A proline, set in a loop between a cysteine and an arginine, lay at the heart of the modelled binding site on large ribosomal subunit protein uL24, from environmental samples. The binder was a 113-residue nanobody, numbered sequentially rather than by an antibody scheme. All structures and binding outcomes described here were computed, and none came from an experiment.

Target sequence: MEYPRYKVRKDDNVMVMKGKAKGKTGRVVRVIPESAKLIVEKLNMAKRHYKPSKKYPHGGIVEKELPIAVANVMILCGKCKGPVRIGRKLLGDGKKVRYCKSCKEVFDK

Starting nanobody: EVQLVESGGGVVQPGGSLRLSCVASRISISKNLMAWYRQTPGNQRDWLATIIDRGSTVYADSVKGRFTVSRDNAKNTVYLQMNSLRPEDTALYYCRDTDSPYWGQGTLVTVSS

Predicted structure:
Amino acid sequence: MEYPRYKVRKDDNVMVMKGKAKGKTGRVVRVIPESAKLIVEKLNMAKRHYKPSKKYPHGGIVEKELPIAVANVMILCGKCKGPVRIGRKLLGDGKKVRYCKSCKEVFDK
Amino acid sequence: EVQLVESGGGVVQPGGSLRLSCVASRISISKNLMAWYRQTPGNQRDWLATIIDRGSTVYADSVKGRFTVSRDNAKNTVYLQMNSLRPEDTALYYCRDTDSPYWGQGTLVTVSS
């Protein structure tokens, strides 16, 4: 009955509740089910330095979003404008949807 | 059932400070996600701040650096310290357990000359 298995899906807006990115918000770009993590656009950035080499003659710095644990984020409700917990329910047509426990607004349209 | 009583509102001048209180009964605030909201006439309630069971806090950008949420578990009370108040902070302020559908009466804050 729990499909998908995690509270958060690609394209949800979330707030980071813990760690260095605490209080920052962003859109989920990818969910990594195997490790219960997700990638949030432009959050939890890390820099990787490449030494000069034949492939990269000048070297460089590349920024990448590091994974964030699903347990460390909460979904932002567009109506409440803040982090909320979600509920799940079946609609009359059998469609399973997520809703905001605070204002009861359905997220999955 | 669960009761949340907000107090501490009043009239202040721009730049002033107020401390709001929210006394809870029938729940333990130490184990719940407690939050502050505010509402102006004709608008939806806006989230302001949340305090988590381990004392971590998060704030809306509009109040970050000016407002501080805290709690006193022994008194089962959540506080909102509001500094550097502006006229746009005028609103009815609510405390809430995030999982509860219940809204209390709120406490009115008016910021004006």

At the start, nanobody framework residue W47 rested against that proline, target P83, and against M15 and G82, while nanobody D46 paired with target K81. CDR2 covered the target's M15 and M17, CDR1 met M74 and R85, and CDR3 reached R85 and S102.

The first candidate carried R54P+S56G in CDR2, where R54 lay near the like-charged target K18 and S56 grazed target M17. With both in place, predicted binding fell, and the starting sequence remained the working design. No reliable pose emerged. Altering the loop backbone may have outweighed any relief of charge repulsion.

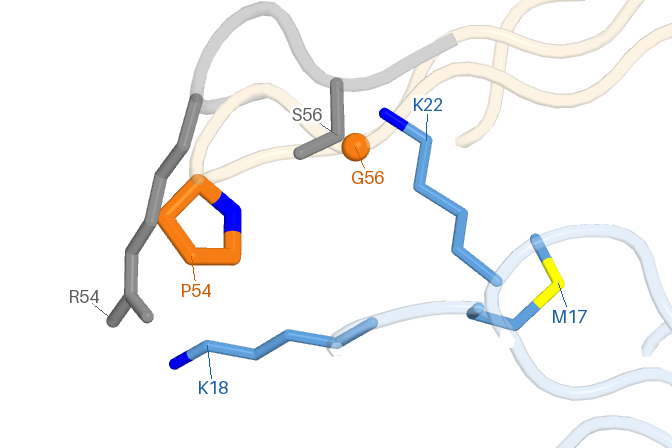
Nanobody R54P+S56G beside target M17, K18 and K22, with old side chains in gray, new ones in orange and target residues in blue. These views use one predicted model apiece and draw its polar contacts as dashes; a bond that most other predictions lack is treated as absent in the text.

S56I+T98N changed the same serine and CDR3 T98, which brushed target P83 and S102. Introducing the pair increased predicted affinity, and it became the working design. I56 packed against target K18, and N98 packed against and hydrogen-bonded to target S102, although nanobody V58 lost contact with target K22. Either firmer contact could have explained the gain.

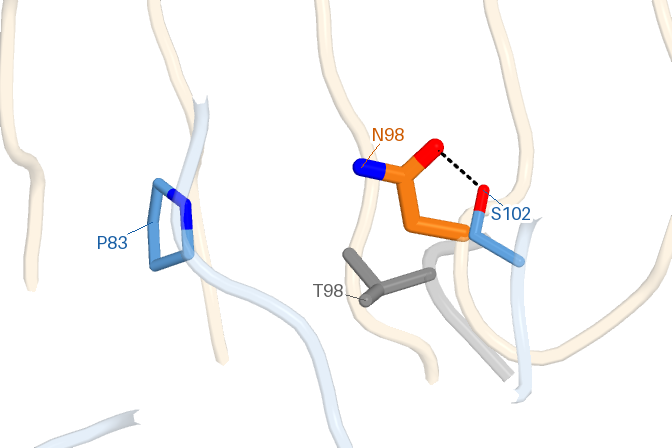
Nanobody T98N with target P83 and S102.

L33F+I56L altered CDR1 L33, which lay against target M74 and R85, and the isoleucine on target K18. The modelled effect was a large impairment, and the nanobody could not be placed with confidence. The phenyl ring may have been too bulky, but neither mutation was tested alone.

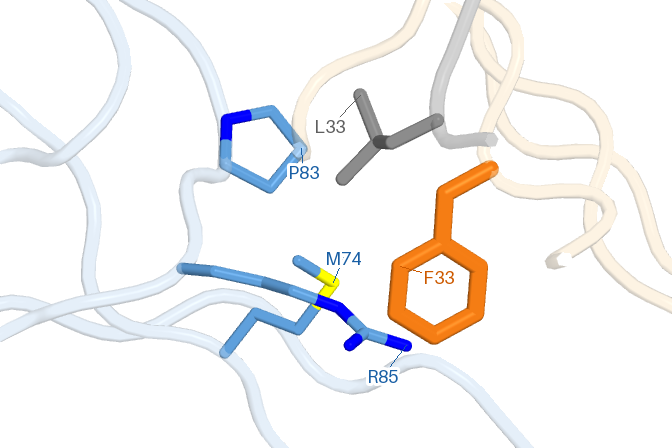
Nanobody L33F with target M74, P83 and R85.

L33R put a charge in place of the leucine on target M74 and R85. This variant was predicted to perform far worse than the working design and had no dependable pose. Arginine probably spoiled a nonpolar contact while bringing positive charge close to target R85.

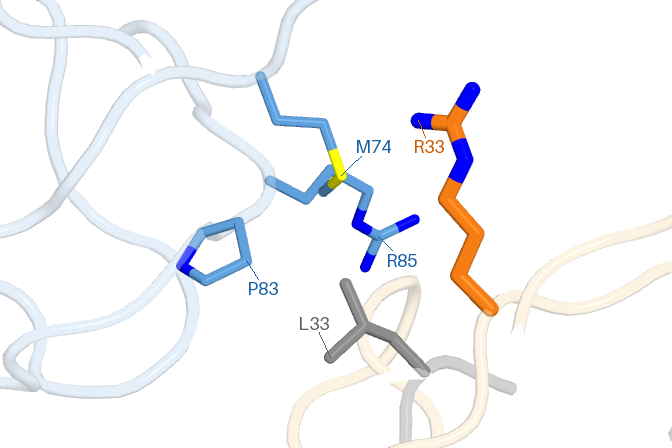
Nanobody L33R with target M74, P83 and R85.

V58M lengthened the CDR2 side chain resting on target M15 and M17. With it in place, computed binding fell sharply, and no convincing complex formed. Methionine is also hydrophobic, so the loss suggested a need for valine's compact shape.

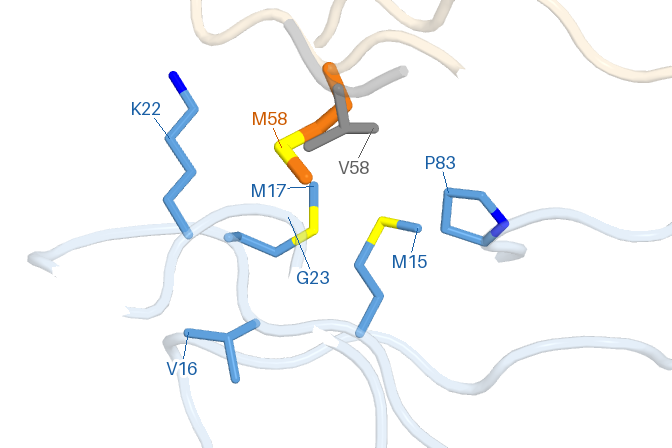
Nanobody V58M among target residues including M15, M17 and K22.

P101G replaced a CDR3 proline that only skimmed target S102. Introducing it greatly increased predicted affinity, and it joined the working design. Glycine made equally little contact, but nanobody L33 gained packing against target V84, and framework Y37 hydrogen-bonded to the backbone of target C80. Releasing proline's backbone constraint may have let other parts of the interface settle.

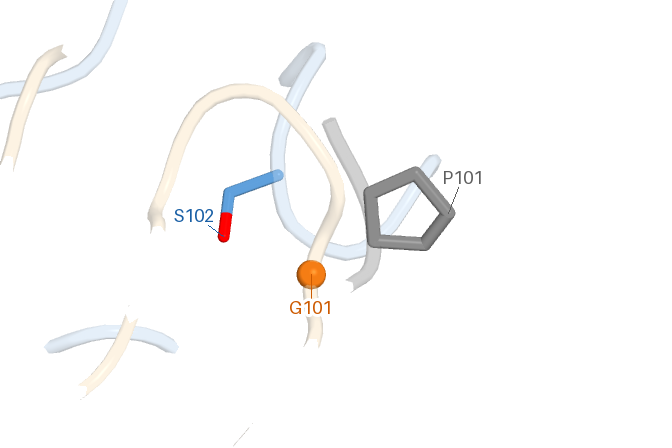
Nanobody P101G with target S102.

K31R+S100R changed CDR1 K31, which grazed target R85, and CDR3 S100, which had no consistent partner. The computed result was a probable wash, and the pair was not kept. R31 still only brushed target R85, and R100 just reached target S102 and K104, apparently too peripherally to matter.

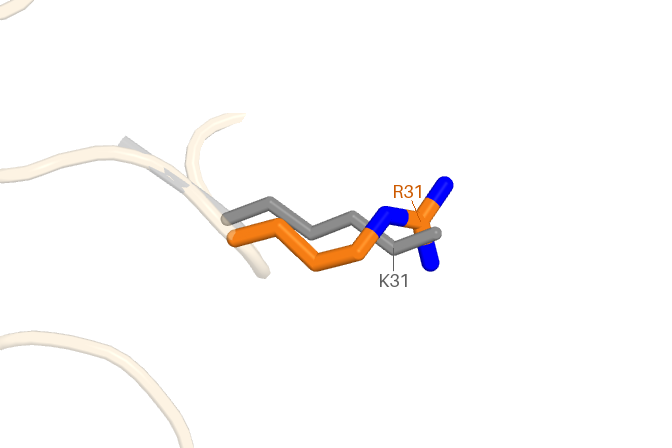
Nanobody K31R, with no target residue near enough to be drawn.

T57S removed a methyl group from a CDR2 residue whose backbone hydrogen-bonded to target K22. The variant was predicted to perform on par with the working design and was set aside. The bond survived, as expected of a main-chain interaction. Nanobody I56 lost a contact it had by then acquired with target M17, at no evident cost.

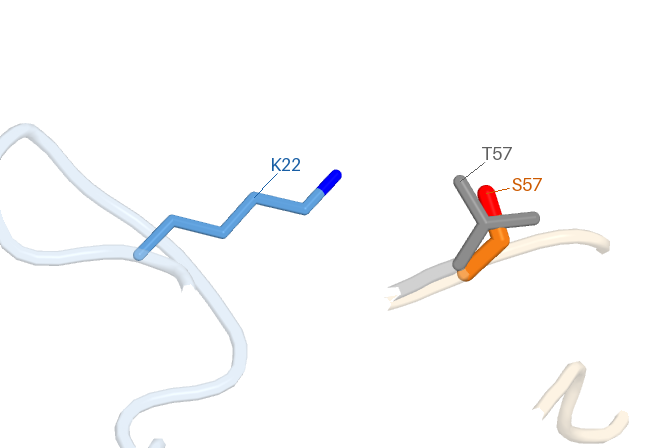
Nanobody T57S with target K22.

N98H+D99W replaced the asparagine bonded to target S102 and the aspartate salt-bridged to target R85. With both in place, predicted binding dropped steeply. H98 packed against target V84, R85, K101 and S102 and bonded to the R85 backbone, but W99 merely grazed target K101. Nanobody L33 lost target V84 and R85, I56 lost target M17, and R54 approached the like-charged target K18. The lost salt bridge and packing probably outweighed the new contacts.

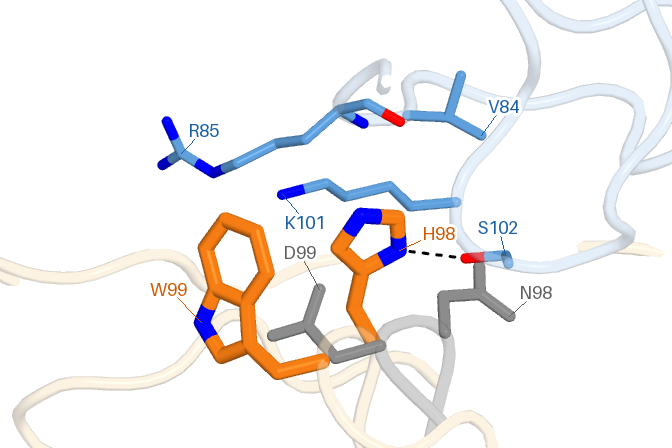
Nanobody N98H+D99W with target V84, R85, K101 and S102.

G101R added a long side chain where glycine had skimmed target S102. Introducing it left predicted affinity essentially unchanged, so glycine stayed. The arginine bonded to the backbone of target K101 and packed against target S102 and K104, gains perhaps offset by repulsion from K104. This tolerance suggested that removing proline had mattered more than installing glycine.

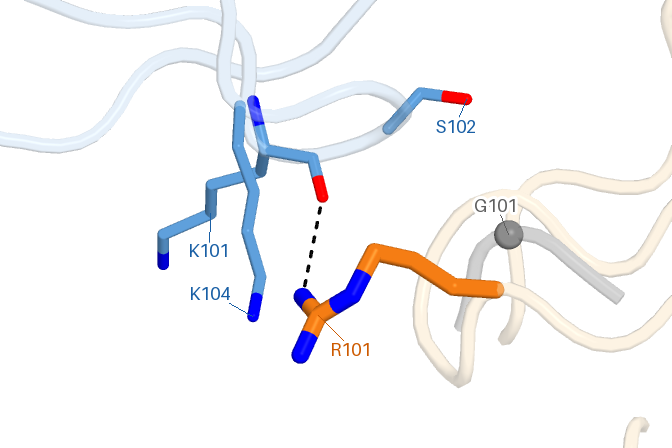
Nanobody G101R with target K101, S102 and K104.

T50I+G101Q changed CDR2 T50, which sat against target P83, together with the glycine near target S102. The predicted effect was a severe impairment, with no trustworthy pose. Because position 101 had accepted arginine, crowding by I50 seemed the likelier cause, although it was not isolated.

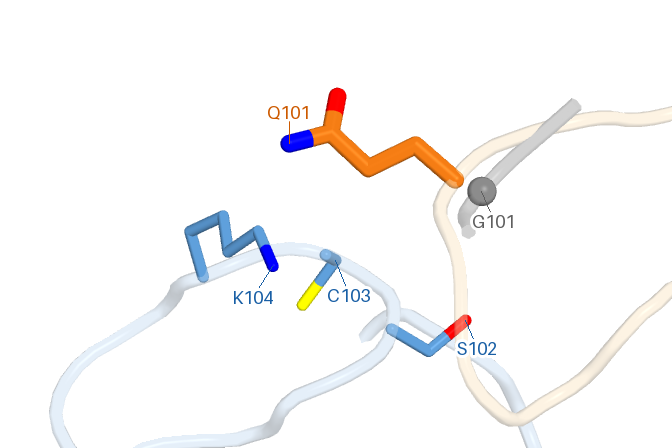
Nanobody G101Q with target S102, C103 and K104.

T57R+R96H altered the threonine backbone-bonded to target K22 and the CDR3 arginine hydrogen-bonded to target S102. The variant was computed to perform far worse than the working design. H96 still bonded to target S102, and nanobody N98 gained contacts with target V84 and R85, but R57 lost the bond to target K22. That loss, an arginine beside a lysine, or the shorter residue at 96 could each have contributed.

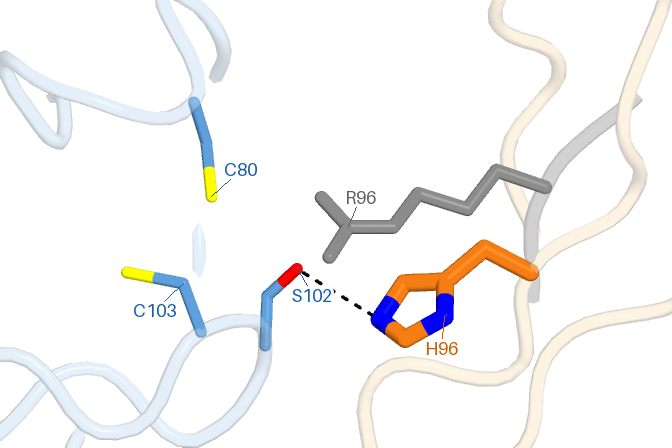
Nanobody R96H with target C80, S102 and C103.

L33G+R96S truncated the leucine on target M74, V84 and R85 and the arginine bonded to target S102. With both in place, modelled binding fell heavily. The nanobody adopted a different pose, in which G33 had no stable partner and S96 brushed target K24. Removing both side chains probably left too little to hold the earlier orientation.

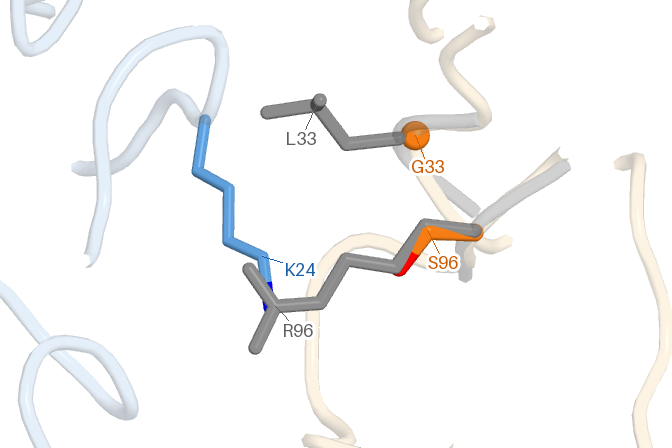
Nanobody L33G+R96S near target K24, with the old binder laid onto the new pose.

I52L shifted the branch point of a CDR2 side chain that, in the working design, only grazed target M74. Introducing it left expected affinity about the same, and it was not retained. L52 packed against target M17 and M74, and the contacts did not explain why this brought no benefit.

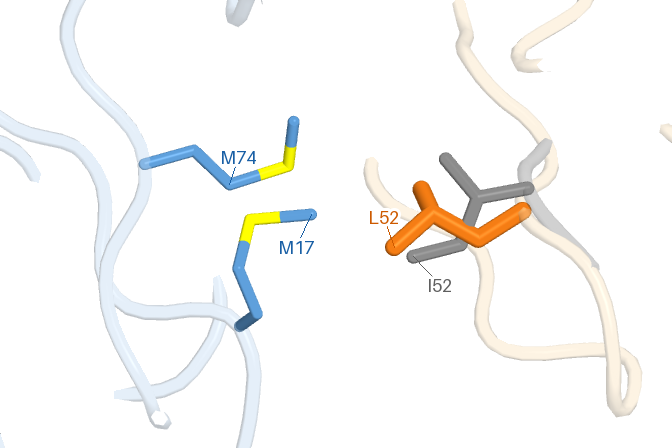
Nanobody I52L with target M17 and M74.

T50D replaced the threonine on target P83 with an acid. The computed effect was a large impairment, and the pose became uncertain. Burying a carboxylate against the nonpolar proline ring was probably costly, despite the target's many positive charges.

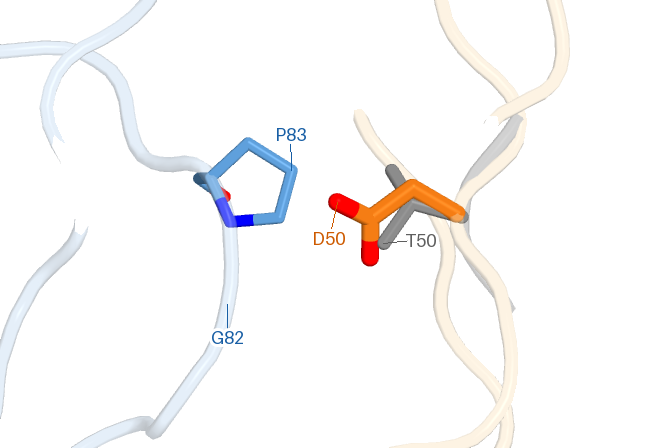
Nanobody T50D with target G82 and P83, the variant laid onto the earlier design's pose.

V58F enlarged the valine that now contacted target M15, M17 and K22. The variant was predicted to perform far worse than the working design and could not be positioned reliably. As with V58M, the result pointed to limited room.

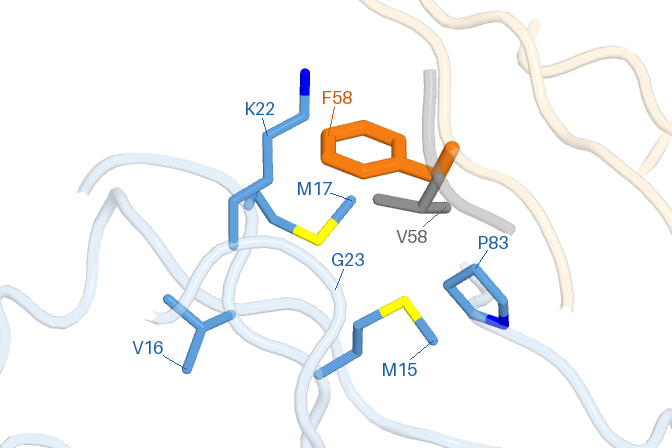
Nanobody V58F among target residues including M15, M17 and K22.

I56L+N98F changed the isoleucine on target M17 and K18 and the asparagine bonded to target S102. With both in place, predicted binding fell sharply, leaving no well-defined complex. Phenylalanine cannot supply asparagine's side-chain hydrogen bonds, but I56L had appeared in another poor candidate and may have shared the blame.

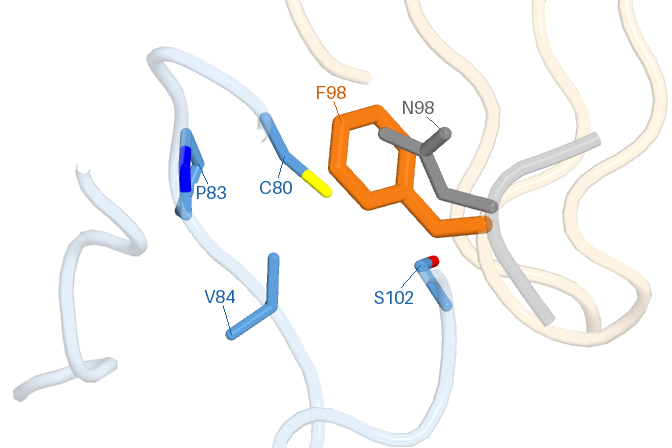
Nanobody N98F with target C80, P83, V84 and S102.

I52T+T57S shortened the isoleucine near target M74 and the threonine backbone-bonded to target K22. Introducing the pair increased predicted affinity, and both entered the working design. T52 lightly touched target M17 and M74, and S57 kept its bond. Nanobody N98 gained a backbone-to-backbone bond with target S102, while D99 lost packing against target R85 but kept the salt bridge. Since T57S alone had been neutral, the gain probably came from I52T or the combination, perhaps indirectly.

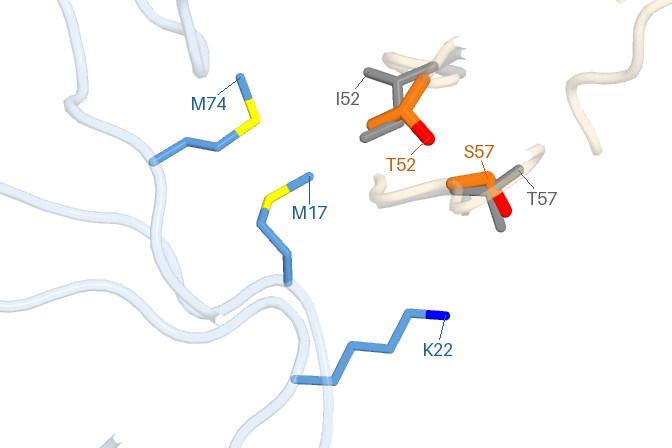
Nanobody I52T+T57S with target M17, K22 and M74.

S57Y+N98F put aromatic rings in place of the residues hydrogen-bonded to target K22 and S102, respectively. The modelled effect was a severe impairment, with no credible pose. Both candidates containing N98F had fared badly, consistent with a need for a polar residue there, though each carried a second mutation.

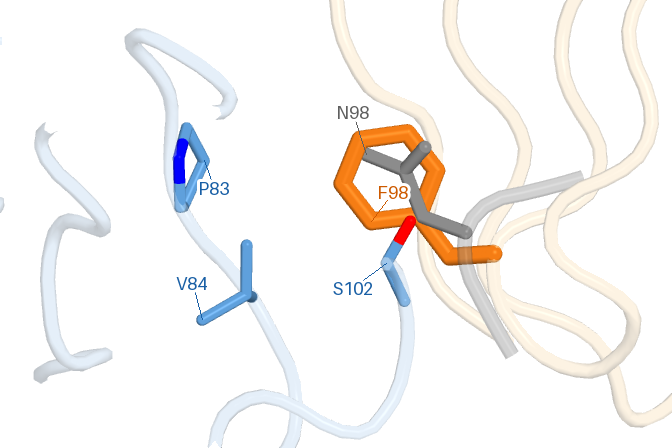
Nanobody N98F with target P83, V84 and S102.

The best design overall carried I52T+S56I+T57S+T98N+P101G. It had a confidently modelled interface and was predicted to bind far better than the starting nanobody.

Final nanobody: EVQLVESGGGVVQPGGSLRLSCVASRISISKNLMAWYRQTPGNQRDWLATITDRGISVYADSVKGRFTVSRDNAKNTVYLQMNSLRPEDTALYYCRDNDSGYWGQGTLVTVSS

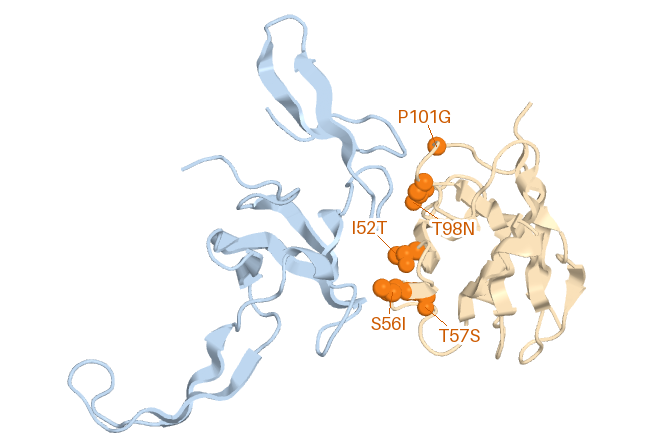
The final complex, with the target in pale blue, the nanobody in pale orange and side chains that differ from the start as orange spheres.

Overall, the predictions favored a closely fitted, largely nonpolar center. Nanobody L33 lay on target M74, V84 and R85, W47 and a small, uncharged T50 on target P83, a compact V58 on target M15, M17 and K22, and I56 on target M17 and K18. Around this center they favored acids facing the target's basic residues, with nanobody D46 at target K81 and nanobody D53 and D99 at target R85. Hydrogen bonds completed the interface, from nanobody R96 and N98 to target S102, Y37 to the target C80 backbone, Q44 to target K81, and the backbones of K31 and S57 to target R85 and K22, respectively. Of these nanobody residues, Y37, Q44, D46, W47 and D53 were never mutated, so their importance was inferred from the model alone.

The predictions also preferred glycine or arginine to proline at nanobody position 101, and favored threonine at 52 together with serine at 57. They disfavored larger side chains at 58, arginine at 33 and aspartate at 50. On the weaker evidence of paired mutations, they also argued against aromatic residues at 98 or 99, bulky ones at 57, leucine at 56, and replacing R96. Extra contacts generally brought no predicted benefit when they cost the central packing or an established polar bond.